Side-chain replacements in a minibinder against a bacterial HD domain protein

The target is a bacterial HD domain-containing protein. Its binding site is mostly helical, with aromatic and aliphatic side chains alongside polar and charged groups, and takes in several loop segments.

Target sequence: MTLNRQNILDFFPALNEVTNKQWVDTACDIWIEAFEKSDWKDVQDAQFAMRAPNVPLVQHTNSVVDNALKVAKRTITEYNYPLDLDILIISGVLHDVCKLEEMTYAEGGVGTSKKSDIGAIYQHGFLSGFYAQKYNLPKEVVAFCVSHAGQSKLLPKTKEELILFYCDVMDADLHFMEANVPLTLEVD

Starting minibinder, 63 residues: MASDEEELDEFAKIFVFKMGPDFKLFVKAYAPDDGDDDSDDGKFSKETSEKLLKIFDEEYAKR

Predicted complex (target, then binder):
Amino acid sequence: MTLNRQNILDFFPALNEVTNKQWVDTACDIWIEAFEKSDWKDVQDAQFAMRAPNVPLVQHTNSVVDNALKVAKRTITEYNYPLDLDILIISGVLHDVCKLEEMTYAEGGVGTSKKSDIGAIYQHGFLSGFYAQKYNLPKEVVAFCVSHAGQSKLLPKTKEELILFYCDVMDADLHFMEANVPLTLEVD
Amino acid sequence: MASDEEELDEFAKIFVFKMGPDFKLFVKAYAPDDGDDDSDDGKFSKETSEKLLKIFDEEYAKR
Repeated sequence: MTLNRQNILDFFPALNEVTNKQWVDTACDIWIEAFEKSDWKDVQDAQFAMRAPNVPLVQHTNSVVDNALKVAKRTITEYNYPLDLDILIISGVLHDVCKLEEMTYAEGGVGTSKKSDIGAIYQHGFLSGFYAQKYNLPKEVVAFCVSHAGQSKLLPKTKEELILFYCDVMDADLHFMEANVPLTLEVD
Repeated sequence: MASDEEELDEFAKIFVFKMGPDFKLFVKAYAPDDGDDDSDDGKFSKETSEKLLKIFDEEYAKR
């Protein structure tokens, strides 16, 4: 398929709430570039994780961003804590984007995945951070992309990172629990 | 392919400058394990992990 900016906006409705429209365009273009460099024939064939099949990467990413935005809005409303919604949304949309390049089709067909040649060399958070830096996105976006996976043990330094981290782990572990595999919370 | 690798190496240098010692912790957290071939978190290859740690040592020493 040919992927365009409108497709990305439709996958991630939270992008409509971003005020910096140049960052929206950049995030869309990063998704398009990562897809074009991937082996996927349809972006929705890309999977969230190898051990939790039948969870499209796009769907996982949207769930994380949508949940994070709801939590952030409630935090602002209930506690009047300042939060940068543009950073939150852009970081969430991009954090896993390089899983498109990290994985490819597996023998089980659509709904399954395996590591690609690039995925055997580079971790997707590092690659996602590379795209964010290359296209001049804010340092907060770069930092979250690189450090978002729990295995790094790097503590969130901002409220945006904190919210995204917990929403990401929650969504991932719901899929792992459904698949009857170990949770990210169990891996030390 | 070679140009992509050079760009990734330059990014690593920028990240060392921005993160300092946290970059080293990050690289070690995603270093490969013996027999690790299907981790959902992804890993660096051994060669890339060693290269990133060398980049850290060289760039951090300049500070």

Every structure and outcome here comes from a structure prediction model, and none has been tested by experiment. Each candidate is made from the best design so far, called the incumbent, and is compared with it.

1. Q: What does M1W/F44I do? Both binder positions lie in loops, where Met1 grazes target Ile118 and Phe44 rests against target Tyr122, Gln123 and Phe126.

A: The candidate underperforms badly in silico, and the starting design remains the incumbent. The model cannot place it reliably on the target. Losing a ring beside two aromatic target residues may be responsible, but this candidate cannot separate the two replacements.

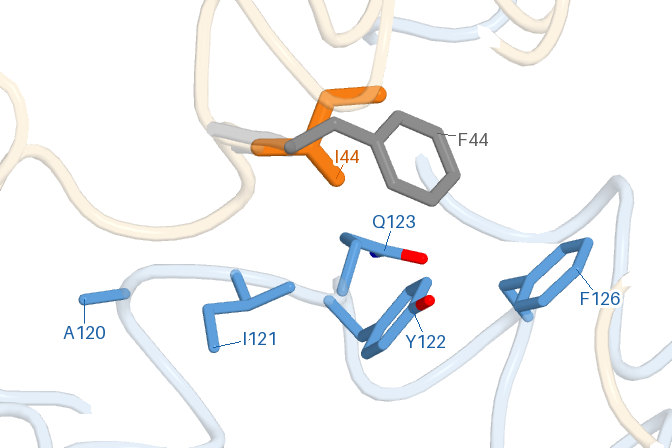
F44I near target Tyr122, Gln123 and Phe126, with the old side chain in gray, the new one in orange and target residues in blue. Here and below, any dashes link polar atoms that lie close in one sampled model; the discussion ignores those that don't recur across predictions.

2. Q: How does F11W fare? In the binder's first helix, Phe11 lies against target Phe126, Gly129, Phe130, Gln133 and Val142.

A: Predicted affinity decreases, and the replacement is dropped. No dependable pose emerges. Target Gly129 has no side chain and may leave a hollow that suits a phenyl ring better than the larger indole.

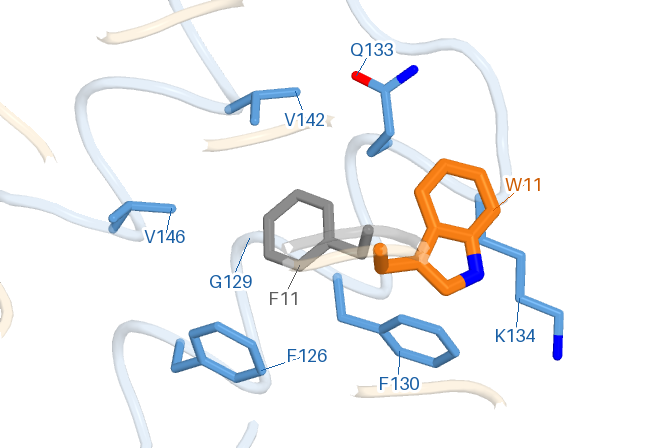
F11W among target Phe126, Gly129, Phe130, Gln133 and Val142.

3. Q: What follows from S45Y? The binder's loop residue Ser45 makes a backbone-to-backbone hydrogen bond with target Ile121.

A: It is computed to be highly unfavorable, so the incumbent stays. The binder's position becomes uncertain. Tyrosine has the same backbone groups as serine, so the bond alone does not explain this; perhaps a bulky ring disturbs the loop's close approach.

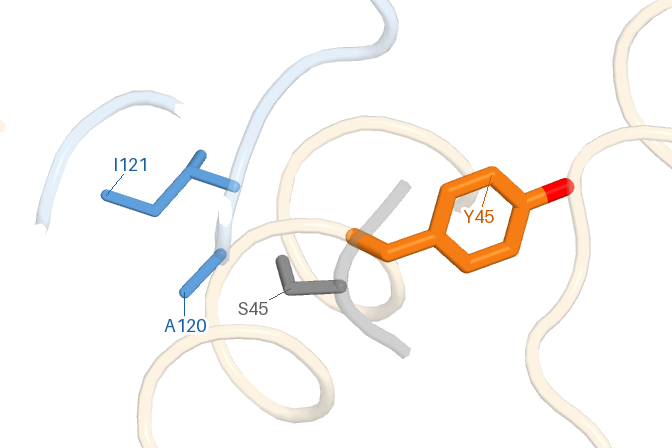
S45Y laid onto the incumbent's pose, beside target Ala120 and Ile121.

4. Q: What about F11W/D22H? Besides changing binder Phe11, next to target Phe126 and Phe130, this replaces Asp22 in the binder's second helix, which touches target Leu154 and forms a salt bridge with target Lys157.

A: The pair is inferior by the score and is set aside. Its binding mode is unresolved. Histidine lacks the negative charge for the salt bridge, but F11W alone also loses ground, so the effect of D22H is unknown.

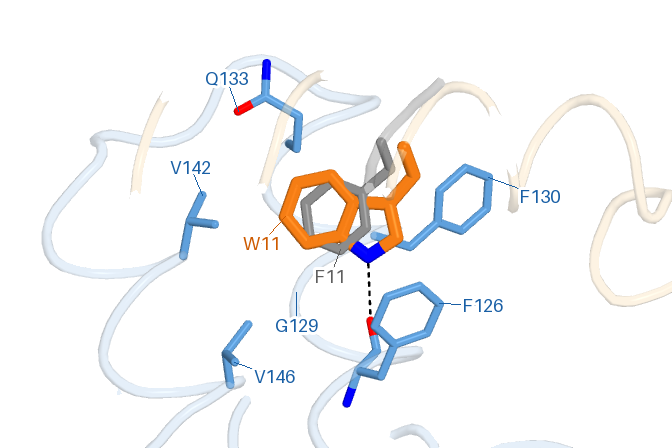
F11W with target Phe126, Phe130, Val142 and Val146.

5. Q: What happens with F44I alone, replacing the binder ring that meets target Tyr122, Gln123 and Phe126?

A: Predicted affinity decreases sharply, and Phe44 is retained. Again there is no trustworthy pose, so F44I suffices for a loss like that of candidate 1. Isoleucine is hydrophobic too, but its branched shape probably fits poorly where a flat ring lay.

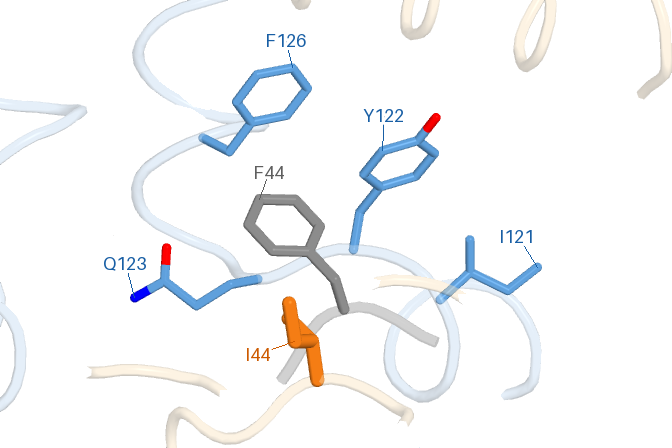
F44I beside target Ile121, Tyr122, Gln123 and Phe126.

6. Q: How does F11Q/S45M compare? Binder Phe11 covers the target patch around Gly129, while binder Ser45 pairs with the backbone of target Ile121.

A: This combination is predicted to be very harmful and is not kept. The model finds no convincing placement. A polar amide on a largely nonpolar patch and a longer side chain in the loop could each contribute.

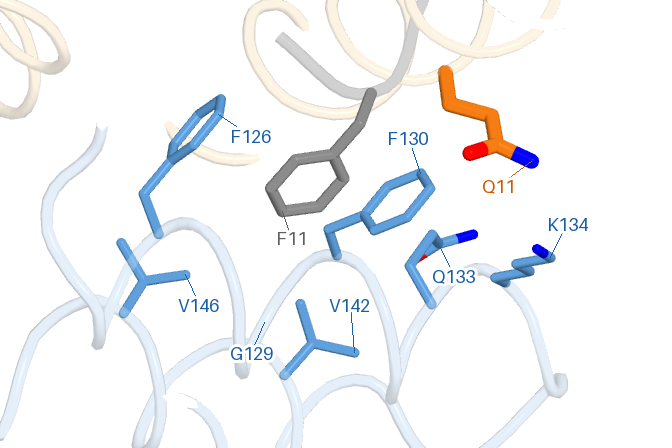
F11Q laid onto the incumbent's pose, near target Phe126, Gly129 and Phe130.

7. Q: What is the effect of F11V/A12F, which moves the ring one step along the first helix? Binder Phe11 and Ala12 both touch target Phe126, and the former also reaches target Phe130 and Val142.

A: By the score, the candidate is far inferior, leaving the incumbent in place. Its contacts cannot be read reliably. Valine may underfill the old ring's space, and the new ring may crowd target Phe126.

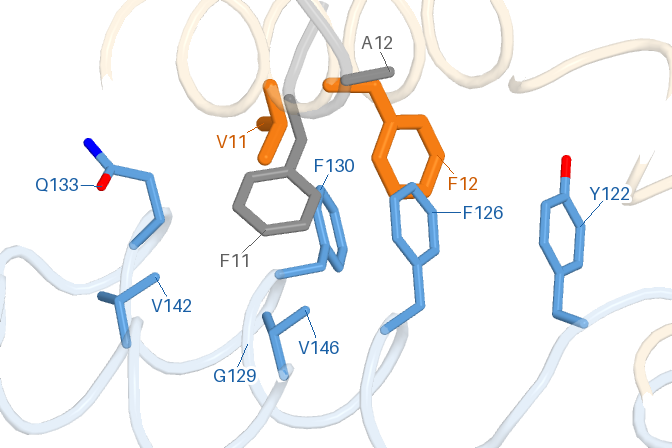
F11V/A12F laid onto the incumbent's pose, with target Tyr122, Phe126 and Phe130.

8. Q: How does F11L do, putting an aliphatic side chain where the binder's ring meets target Phe126, Gly129 and Phe130?

A: It underperforms in silico, so Phe11 stays. The pose is again uncertain. Since both leucine and tryptophan fall short, this patch seems to select for the size and shape of phenylalanine as well as for hydrophobicity.

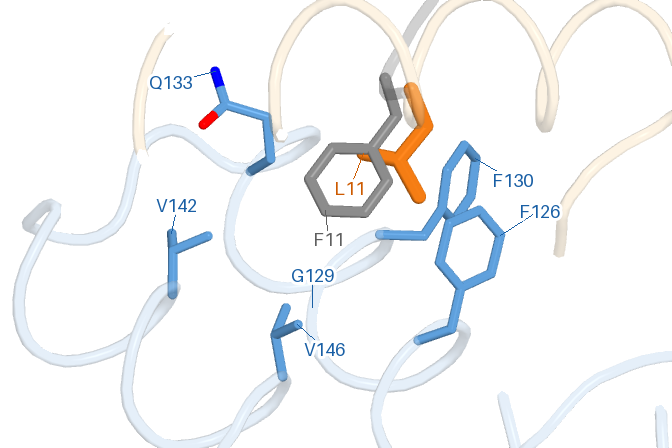
F11L facing target Phe126, Gly129, Phe130 and Val142.

9. Q: What comes of Y30S/F44A? Tyr30, in the binder's second helix, contacts target Gln123, Ala149, Gln151 and Ser152, with hydrogen bonds to the backbones of Ala149 and Ser152. Binder Phe44 meets target Tyr122, Gln123 and Phe126.

A: The pair is computed to be unfavorable and is discarded. No clear binding mode remains, plausibly because two large contact surfaces are gone. The contacts do not explain why the loss is milder than with F44I alone.

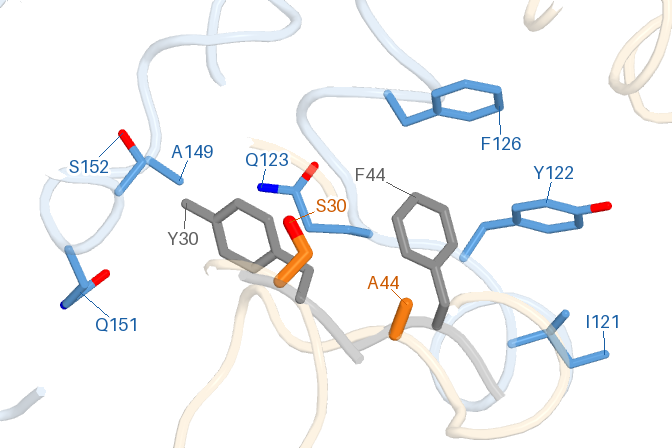
Y30S/F44A with target Tyr122, Gln123, Phe126, Ala149 and Ser152.

10. Q: What does F26Y/L52Y do? In the binder's second helix, Phe26 sits against target Gln123, Phe126 and Val146; in its third, Leu52 only brushes target Phe126.

A: Predicted affinity increases, and this candidate becomes the incumbent. Tyr26 keeps the old contacts and adds hydrogen bonds to target Gln123 and the backbone of target Phe126, while Tyr52 settles against that same phenylalanine. The added polar bonds, the fuller packing or both could account for the gain.

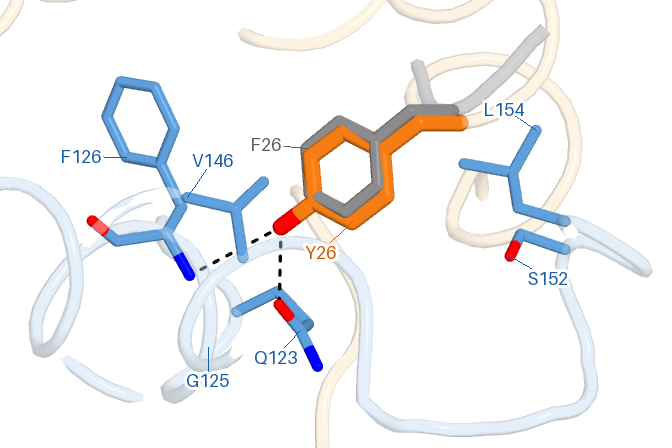
F26Y beside target Gln123, Phe126 and Val146.

11. Q: How does E7H/F44I fare on this incumbent? Glu7, in the binder's first helix, leans on target Phe130, and binder Phe44 still meets target Tyr122, Gln123 and Phe126.

A: It underperforms by a wide margin in silico, and neither replacement is carried forward. Like the earlier F44I candidates, it cannot be placed with confidence. That replacement is the likely cause, so little can be said about His7.

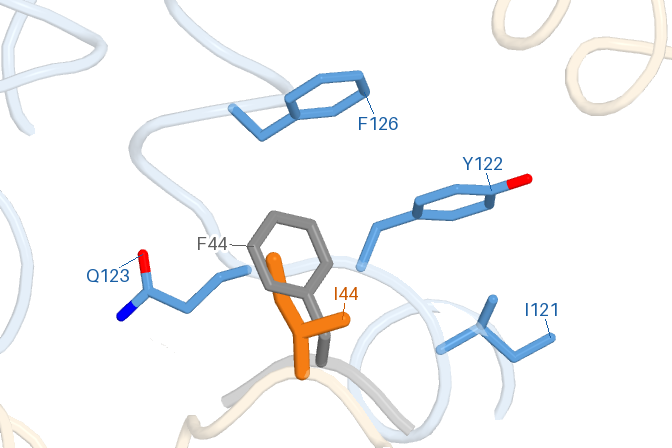
F44I near target Ile121, Tyr122, Gln123 and Phe126.

12. Q: What about K18N? Lys18, in the binder's first helix, makes only glancing contact with target Gln133.

A: The replacement is predicted to be helpful and joins the incumbent. Asn18 has no lasting contact with the target, so the contacts offer no explanation. An indirect effect of removing a positive charge or altering the end of the helix is possible.

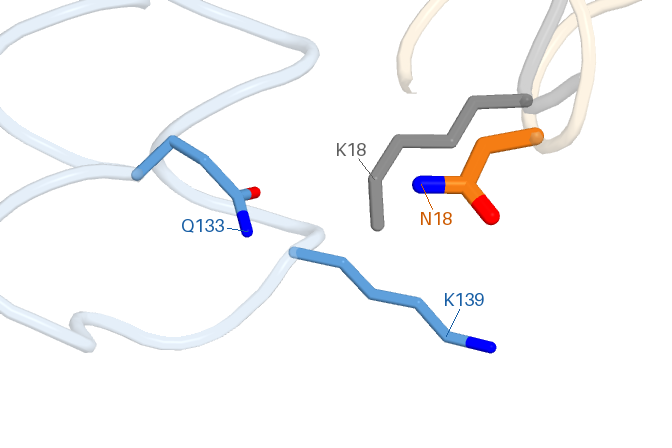
K18N with target Gln133 and Lys139.

13. Q: What follows from L25E, where the leucine in the binder's second helix lies against target Leu154?

A: It is predicted to be harmless but brings no gain, so Leu25 stays. Glutamate only skims target Leu154. The tolerance suggests that this hydrophobic contact contributes little, perhaps because it lies at an edge open to water.

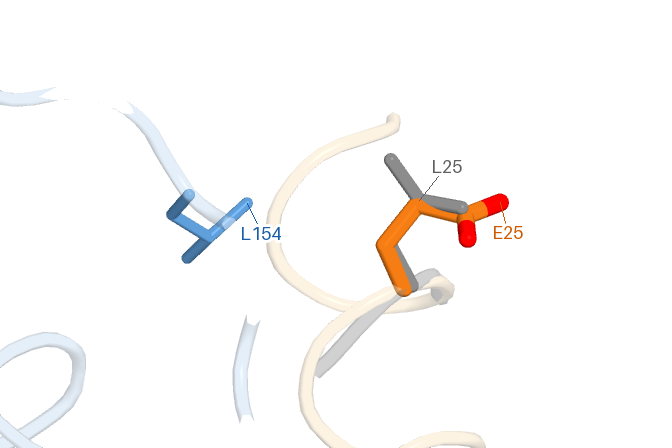
L25E next to target Leu154.

14. Q: How does Y26F/D37T compare? Binder Tyr26 contacts target Gln123, Phe126 and Val146 and hydrogen-bonds to the first two, while the binder's loop residue Asp37 just reaches target Lys115.

A: Predicted affinity is about level, and the incumbent is unchanged. Phe26 keeps the packing without the hydrogen bonds. Thr37 makes a backbone hydrogen bond to target Lys115 and touches target Ala120, and binder Tyr30 picks up a bond to the backbone of target Ser152. These gains may offset the lost hydroxyl, or the hydroxyl may matter little and Tyr52 may explain candidate 10.

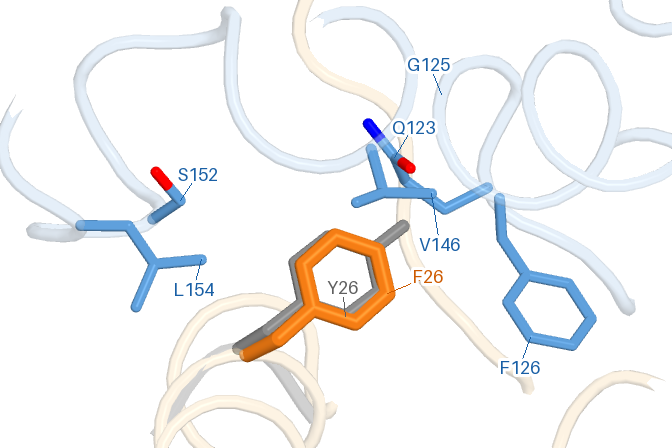
Y26F beside target Gln123, Phe126 and Val146.

15. Q: What is the effect of L8A? Leu8, in the binder's first helix, nestles among target Tyr122, Phe126, Leu127 and Phe130.

A: The change is computed to be strongly unfavorable, and Leu8 is kept. Of those target residues, alanine reaches only Tyr122. Its methyl group probably leaves a gap in a hydrophobic cluster that leucine fills.

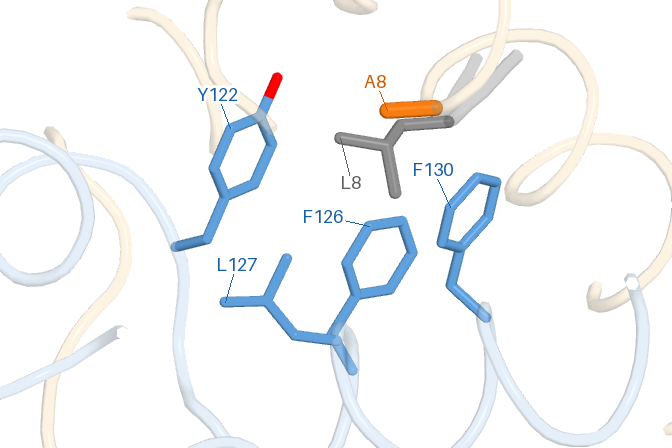
L8A among target Tyr122, Phe126, Leu127 and Phe130.

16. Q: What happens with I14L, at a position in the binder's first helix that rests on target Gln133?

A: The candidate roughly ties with the incumbent in silico and is not adopted. Leucine touches the same glutamine, suggesting that either branching pattern serves here.

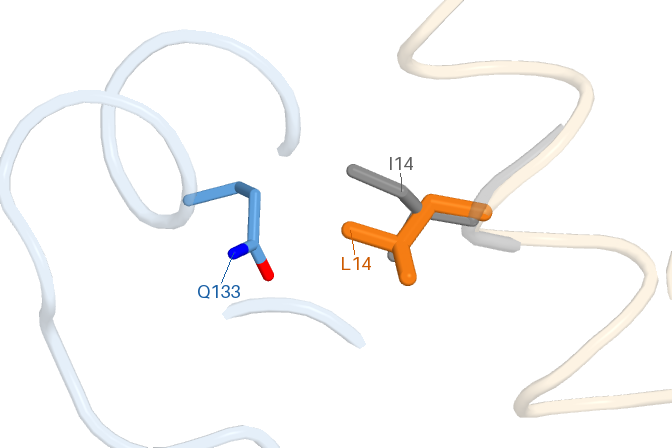
I14L against target Gln133.

17. Q: What does D4L/F15M do? Both lie in the binder's first helix, where Asp4 has no consistent target contact and Phe15 touches target Val146.

A: The candidate greatly outperforms the incumbent in silico and takes its place. Leu4 lies against target Phe130, and Met15 reaches target Val142 as well as Val146. Binder Met19 and Phe23 also gain contacts, with target Val146 and Phe126 respectively. Leucine likely extends the helix's nonpolar face, and flexible methionine may let its neighbors settle closer, though neither replacement is tested alone.

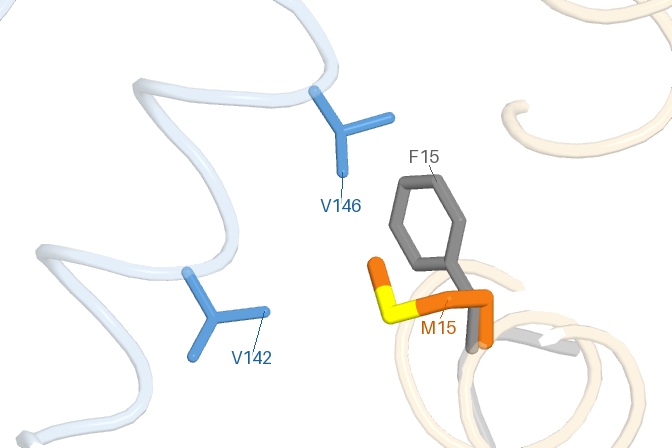
F15M with target Val142 and Val146.

Candidate 17 is the best design overall. It carries D4L/F15M/K18N/F26Y/L52Y, is far superior to the starting design by the score, and has a confidently predicted interface.

Final sequence: MASLEEELDEFAKIMVFNMGPDFKLYVKAYAPDDGDDDSDDGKFSKETSEKYLKIFDEEYAKR

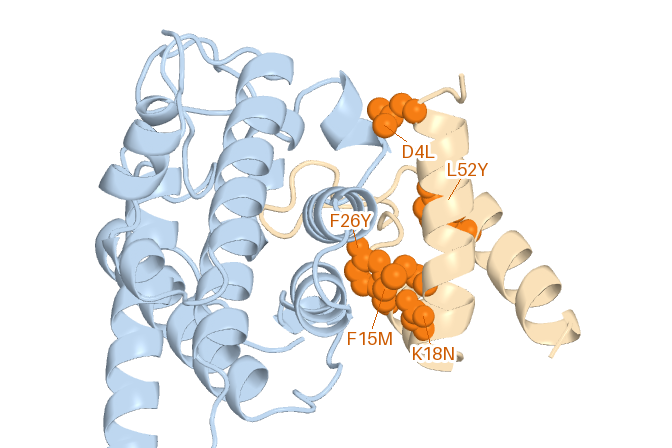
The whole final complex, with the target in pale blue, the binder in pale orange and side chains that differ from the start as orange spheres.

The predictions favor a binder that closely covers the nonpolar surface around target Phe126, from Tyr122 and Phe130 to Val142 and Val146. The clearest requirements on the binder are a full-sized hydrophobic side chain such as leucine at position 8, phenylalanine at 11 and 44, and a small residue such as serine at 45, where the two backbones pair.

Further computed gains come from leucine at binder position 4 together with methionine at 15, from tyrosines at 26 and 52 together, and, for unclear reasons, from asparagine at 18. Positions 14 and 25 tolerate the replacements tried. The modelled interface also has polar anchors whose individual worth is untested: binder Tyr30 bonds to the backbone of target Ala149, and binder Asp22 and Asp40 form salt bridges with target Lys157 and Arg51 respectively.

The predictions argue against trimming binder Leu8 to alanine, enlarging the ring at 11, exchanging the ring at 11 or 44 for an aliphatic side chain, or adding bulk at 45. At these central positions, they appear to favor a matching shape over hydrophobicity alone.